Mutating a minibinder against a Burkholderiales response regulator

A lysine on an exposed loop marked one edge of the site on this Burkholderiales response regulator, facing acidic side chains on a 76-residue minibinder. Every structure and binding outcome described here was computed, and none was measured in an assay.

Target: MLRVVIIDGNAISRALLHTVLTEGGHQVIGDSNTSPSNVAKMIGLDPQLVCVDVAYADDGWALVDEIRTALPKAIICMVSGKFEAATIEEGATKHGVHGFIAKPFKGATVMAIIRNAILKVVRKQQAKLDTQDAANGENAGEAPESGAEGDAGQ

Starting binder: SNVTRDDVEEQAWLAEAIFGIDKDVILDFLRRNRDSDGSDAEVPAELFAEAGLSDYSEEDLEVFSVLRRAYRRYAA

The predicted pose of the binder on its target:
Amino acid sequence: MLRVVIIDGNAISRALLHTVLTEGGHQVIGDSNTSPSNVAKMIGLDPQLVCVDVAYADDGWALVDEIRTALPKAIICMVSGKFEAATIEEGATKHGVHGFIAKPFKGATVMAIIRNAILKVVRKQQAKLDTQDAANGENAGEAPESGAEGDAGQ
Amino acid sequence: SNVTRDDVEEQAWLAEAIFGIDKDVILDFLRRNRDSDGSDAEVPAELFAEAGLSDYSEEDLEVFSVLRRAYRRYAA
């Protein structure tokens, strides 16, 4: 169960995603539009997952970056009616976005995207532990051969 | 460079989100099994059996393994 906030300028989309996340076993602790004061309030709730649609923001990447900077450990999923491949690539590689949720919301798809976002964060910690082991010069035990190696994103 | 308490807590709530097992139950299990030499497949099987999880994936084992490594580094 993750503590989730929803930031989306569309009230109907917020209500639908709230239902999907709640039925999927997550706790929605707040939702708001993209106004700066409301974004600050959502950040102040200290969420574990932020679902953000930037369509109504003046600068979508600036909003994502504000969340990333203020909540360095939170999972960030972008929400949109449509994602272009370049947007996905930039969000994932430059802005610390962990998942991309397309409208309309399908419960199983949303849950799978969140699960994969969690795995990305887990694998980042694994890479950090592996780097620390290598820096200590203690390779006598060989690096553990846990699954997905090489995902060095962020 | 060292694993902090906050790093362990972060991995614990990620594991809770994946397994559906209360993170304090997971952390207590890791404490009780701190010195176990069991493999990353064998050690979590007891935890999952206690929680009624009989259908778990390699990804679940991966999540457990990362949490176990972090916990043991922190507790050392």

Binder helix 1 ran past that lysine, K73, and covered the target's L2, I118 and V121. Binder helix 4 followed the target helix from R115 to D133. Each round mutated the reference, meaning the best design so far, and was compared with it. Mutated positions always belong to the binder, and their contact partners to the target.

Round 1. D6→Y, E10→P and E16→D were predicted to weaken binding greatly. E10 had rested against K73, while D6 and E16 only grazed K73 and M1. The variant could not be docked reliably, so its contacts are unknown, but proline may have disrupted helix 1.

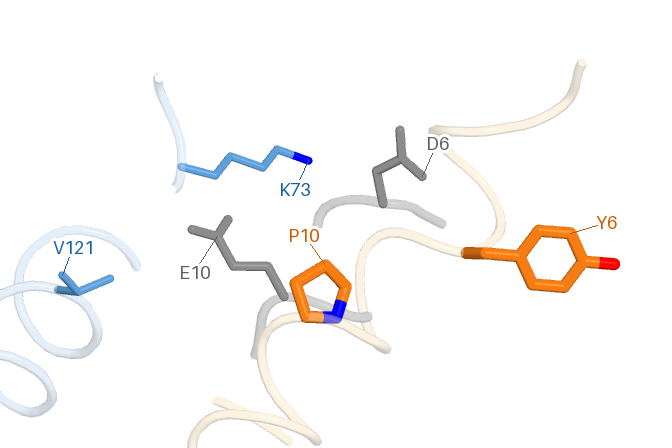
E10→P and D6→Y near target K73 and V121, with old side chains gray, new ones orange and target residues blue. The close-ups each come from a single predicted structure, whose polar contacts are dashed; a bond that most other predictions lack is treated as absent in the text.

Round 2. E10→D, E59→D and A70→L were predicted to strengthen binding, and became the reference. D10 formed a salt bridge with K73. D59 stayed against L119 but switched its salt bridge from R115 to R123. L70 packed on Q125 and L129, which alanine had hardly reached. Better charge pairing and fuller packing could both have helped.

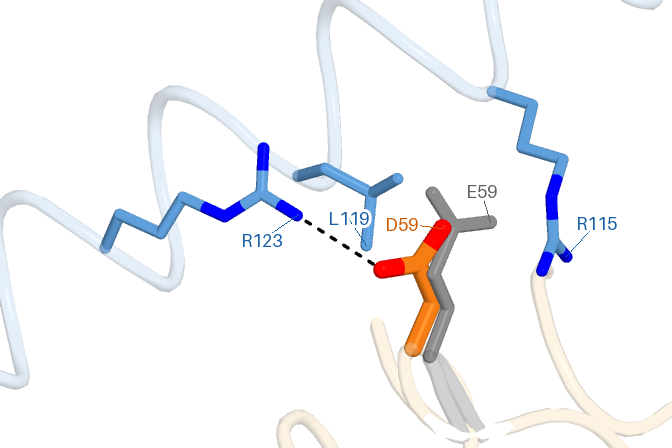
E59→D with target R115, L119 and R123.

Round 3. With D6→Y, V66→Y and R69→S, predicted binding weakened greatly. V66 had nestled among V122, Q125 and Q126, whereas tyrosine met only Q126 in a shifted pose. S69 gave up arginine's contact with L129 and its salt bridges to D130 and D133, and Y6 found no partner. The ring at 66 may have been too bulky.

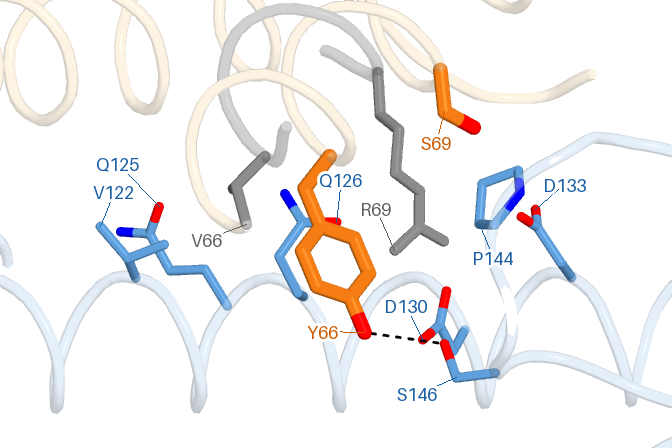
V66→Y and R69→S with target V122, Q125, Q126, D130 and D133.

Round 4. E62→K, V66→K and L70→K brought a large predicted weakening. No dependable pose emerged. The mutations put a positive charge where E62 had paired with R123 and replaced nonpolar packing against V122 and L129, so repulsion and the cost of burying lysines are plausible causes.

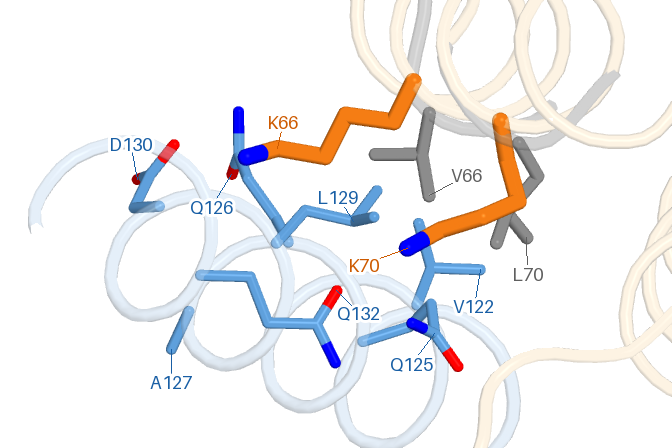
V66→K and L70→K, laid onto the earlier pose, with target V122, Q125, Q126 and L129.

Round 5. A17→E, D60→T and L70→K were also predicted to weaken binding sharply. Again the binder's placement was uncertain. A17 had lain against L2 and L70 against Q125 and L129, sites that probably suited charges poorly, and threonine could not reproduce D60's salt bridge to R115.

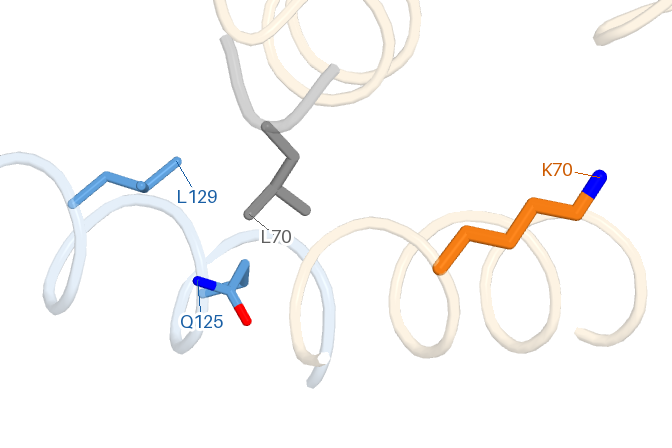
L70→K, laid onto the earlier pose, with target Q125 and L129.

Round 6. For E16→Y, S57→N and V66→I, the prediction was weaker binding. Y16 lost glutamate's hydrogen bond to the M1 backbone, and N57 lost serine's to R115. I66 kept V122 and Q126 but not Q125. The missing hydrogen bonds may have outweighed packing gained elsewhere.

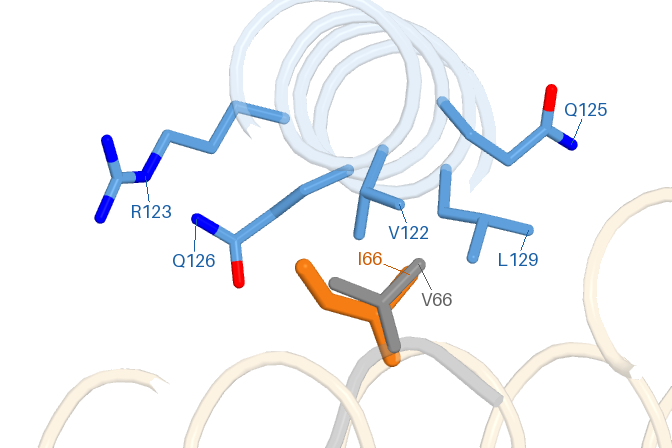
V66→I with target V122, Q125 and Q126.

Round 7. E16→R, E62→A and L70→M weakened predicted binding. M70 covered Q125 and L129 as leucine had. R16, however, only brushed M1, and A62 no longer reached R123, which points toward the removal of one or both glutamates.

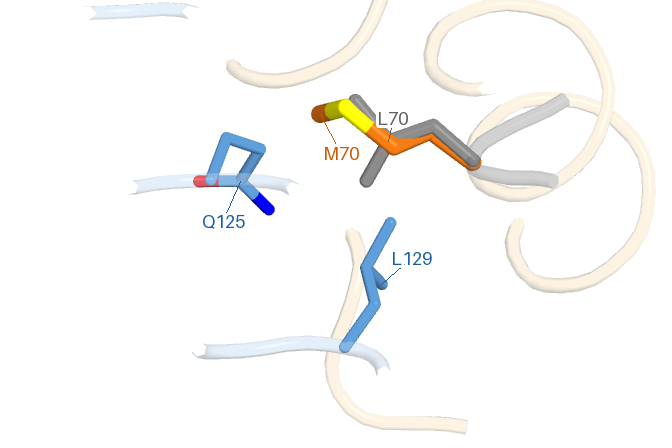
L70→M with target Q125 and L129.

Round 8. D59→Y, D60→N and L70→V were predicted to weaken binding severely. Y59 still lay on L119, but the salt bridges from 59 to R123 and from 60 to R115 disappeared. The shorter V70 reached Q125 without L129, and the pose moved. Neutral side chains seemed a poor match for these target arginines.

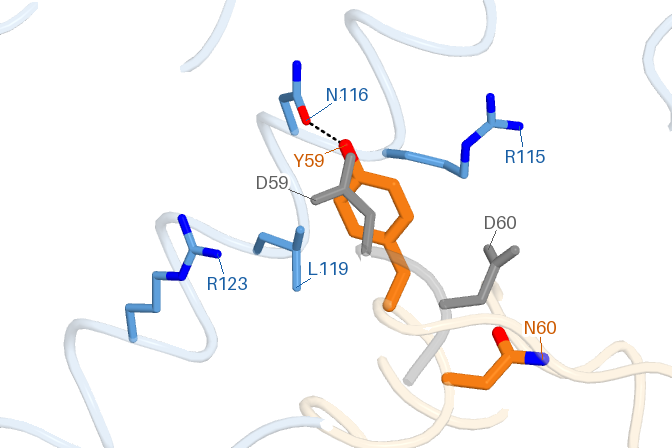
D59→Y and D60→N with target R115, L119 and R123.

Round 9. D10→F, Q11→H and W13→S strengthened predicted binding, and this variant became the reference. F10 traded the K73 salt bridge for packing on Q48 and V121, while binder D7 paired with K73. S13 hydrogen-bonded to Q48, where tryptophan had packed, and H11 settled against Q125, which glutamine had only skimmed. Shrinking residue 13 may have made room for the ring at 10, though no mutation was tested alone.

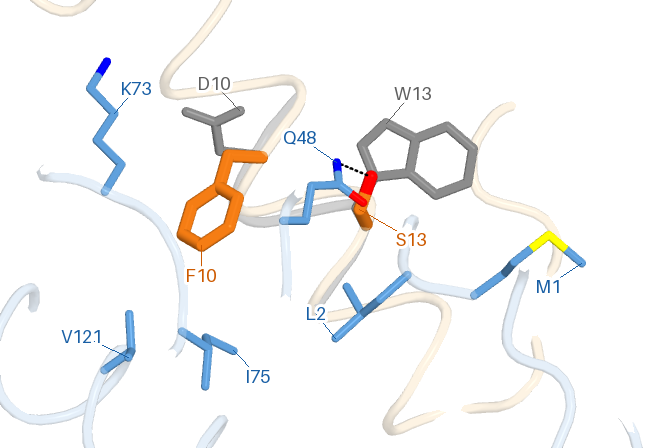
W13→S and D10→F with target L2, Q48, K73 and V121.

Round 10. D24→A, D37→E and R69→T left predicted binding about the same, and the reference stood. Positions 24 and 37 lay outside the interface. T69 kept L129 but lost the salt bridges to D130 and D133, and the pose shifted. Those charge pairs thus appeared dispensable here, perhaps because they were exposed to water.

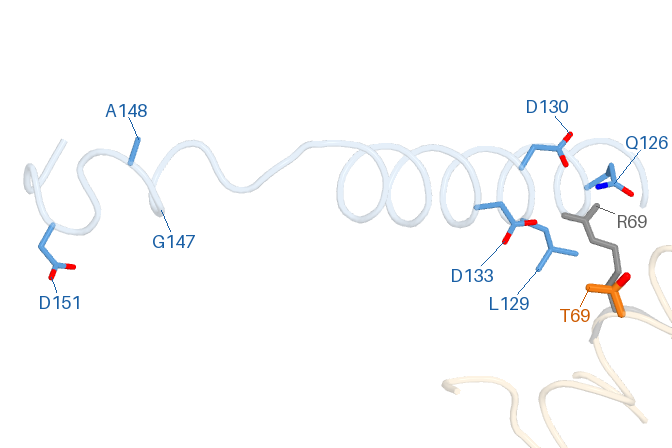
R69→T with target L129, D130 and D133.

Round 11. After E16→P, D59→P and Y74→R, binding was predicted to be much weaker. P16 lost the hydrogen bond to M1, and P59 kept L119 without pairing with R123. Position 74 touched the target in neither form. The pose changed, possibly also because prolines strained both binding helices.

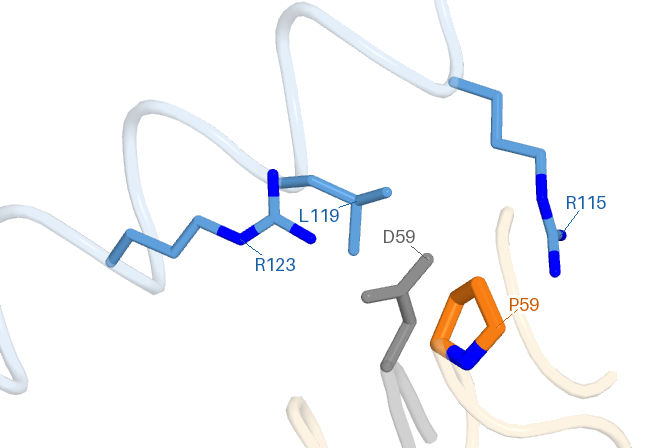
D59→P with target R115, L119 and R123.

Round 12. L14→R, R68→E and A76→S were predicted to weaken binding substantially. Only position 14 contacted the target. Leucine had packed on L2 and I118, while arginine lay on I118 and V121 and hydrogen-bonded to the K73 backbone in an altered pose. That bond probably could not repay placing a charge in a hydrophobic patch.

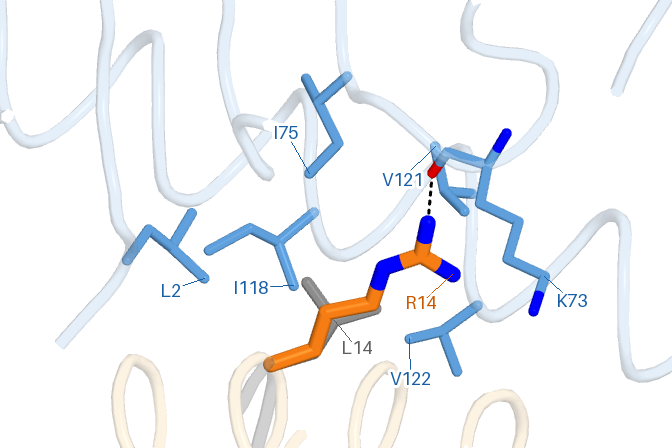
L14→R with target L2, K73, I118 and V121.

Round 13. L14→Y, E62→D and V66→T made little predicted difference to binding and were not kept. Y14 extended leucine's packing to I75 and V121. D62 lost the R123 salt bridge, and T66 held V122 and Q125 but not Q126. Gains and losses may have cancelled, or each may have been small.

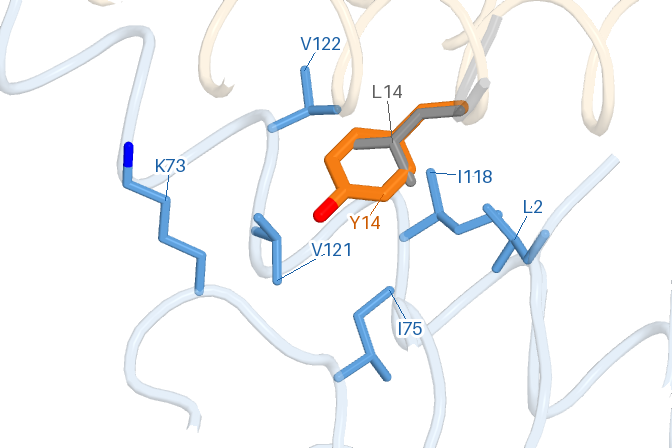
L14→Y with target L2, I75, I118 and V121.

Round 14. Under S1→Q, D6→Q and S36→R, predicted binding held steady, as did the reference. Q1 just reached Q132, Q6 brushed D46 instead of K73, and position 36 stayed clear of the target. Such peripheral positions apparently contributed little.

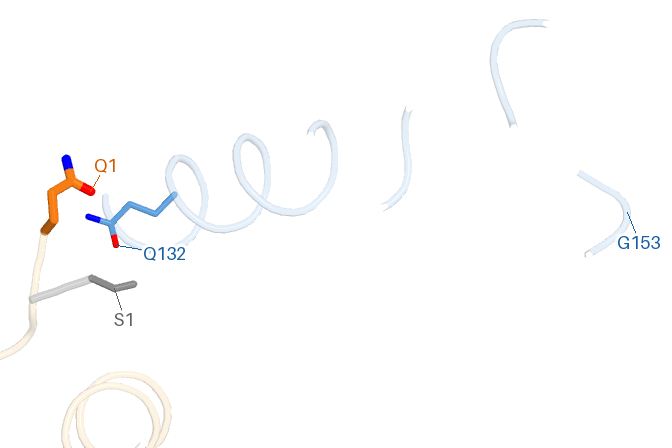
S1→Q with target Q132.

Round 15. D7→E, D37→P and E62→L had no clear effect on predicted binding and were set aside. E7 lost the salt bridge to K73, and position 37 remained out of contact. L62 exchanged the R123 salt bridge for packing along V122, R123 and Q126, suggesting that nonpolar contact could substitute for charge there.

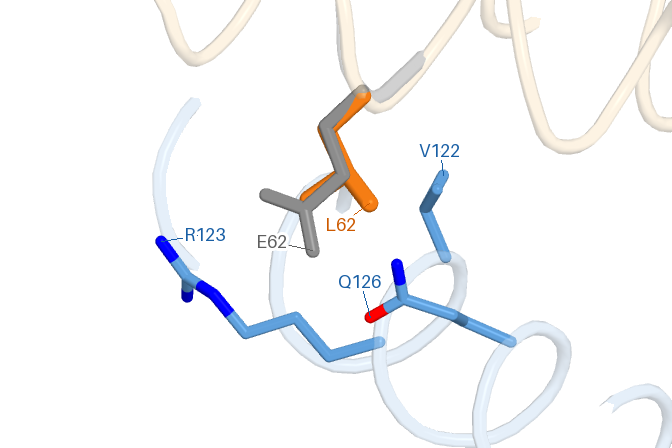
E62→L with target V122, R123 and Q126.

Round 16. F10→Y, S13→W and V66→T were predicted to weaken binding. Y10 kept V121 but left Q48 for K73, hydrogen-bonding to its backbone. W13 replaced the hydrogen bond to Q48 with packing, and T66 again lost Q126. Since T66 had appeared in a neutral round, crowding between the rings at 10 and 13 is a reasonable suspect.

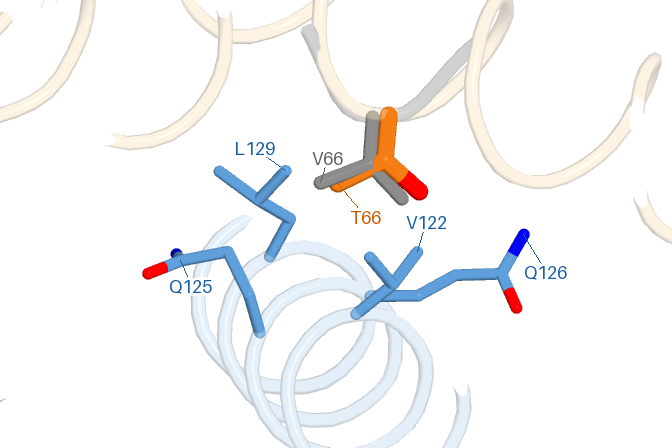
V66→T with target V122, Q125 and Q126.

Round 17. Following E16→L, D37→N and R68→E, predicted binding weakened. Positions 37 and 68 had no lasting target contact before or after. L16 scarcely met M1, which glutamate had both packed against and hydrogen-bonded to, making this the likeliest cause. Binder E62 also lost its packing on Q126.

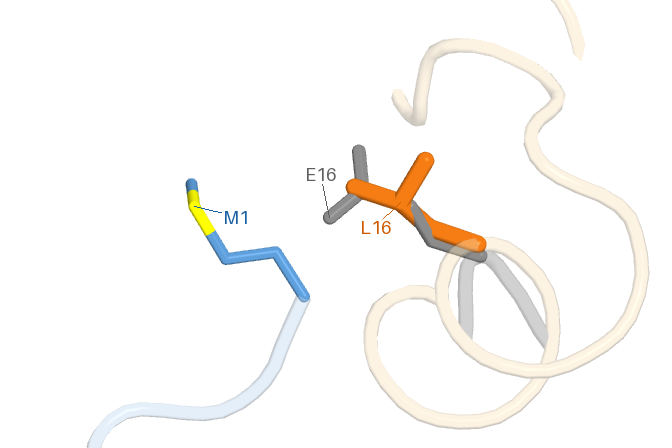
E16→L with target M1.

Round 18. L14→K, E16→L and R72→Q led to far weaker predicted binding. K14 retained I118 but lost L2, L16 lay on M1 without a hydrogen bond, and position 72 stayed off the interface. As with arginine, a charge at 14 seemed ill suited to its nonpolar surroundings.

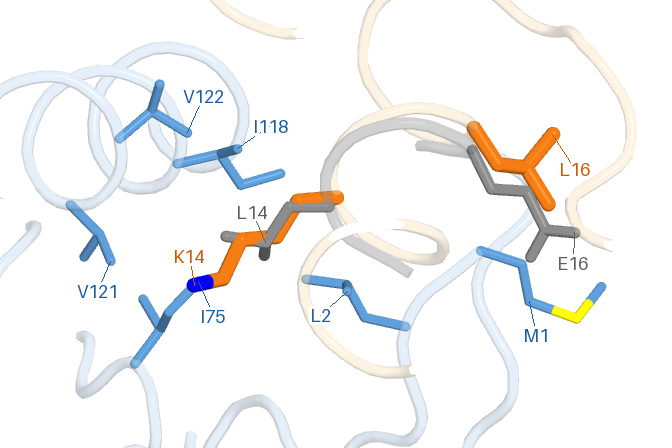
L14→K and E16→L with target M1, L2 and I118.

The best design overall came from round 9 and differed from the start by E10→F, Q11→H, W13→S, E59→D and A70→L. It was predicted to bind far more strongly than the starting binder, with a confidently modelled interface.

Final binder: SNVTRDDVEFHASLAEAIFGIDKDVILDFLRRNRDSDGSDAEVPAELFAEAGLSDYSEDDLEVFSVLRRLYRRYAA

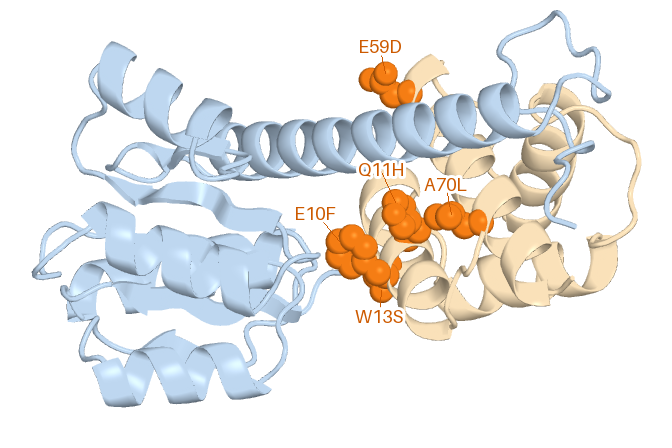
The final complex, with the target pale blue, the binder pale orange and side chains that differ from the start as orange spheres.

Because mutations came in groups, the preferences of single positions remain inferences. On binder helix 1, the predictions favored an uncharged, hydrophobic residue at 14, leucine or possibly tyrosine, against target L2 and I118. They favored phenylalanine at 10 on Q48 and V121, together with histidine at 11 and a small hydrogen-bonding serine at 13. Glutamate at 16 bonded to the M1 backbone, and every variant that replaced it fared worse.

On binder helix 4, the predictions favored acids at 59 and 60 facing target R123 and R115, a compact valine at 66 against V122, and leucine at 70, long enough to span Q125 and L129. Binder positions 7, 62 and 69 were more forgiving, each giving up salt bridges in a variant with little net change. The predictions argued against prolines in the binding helices, positive charges at 14, 66 or 70, a bulky ring at 66, and neutralizing the acids at 59 and 60.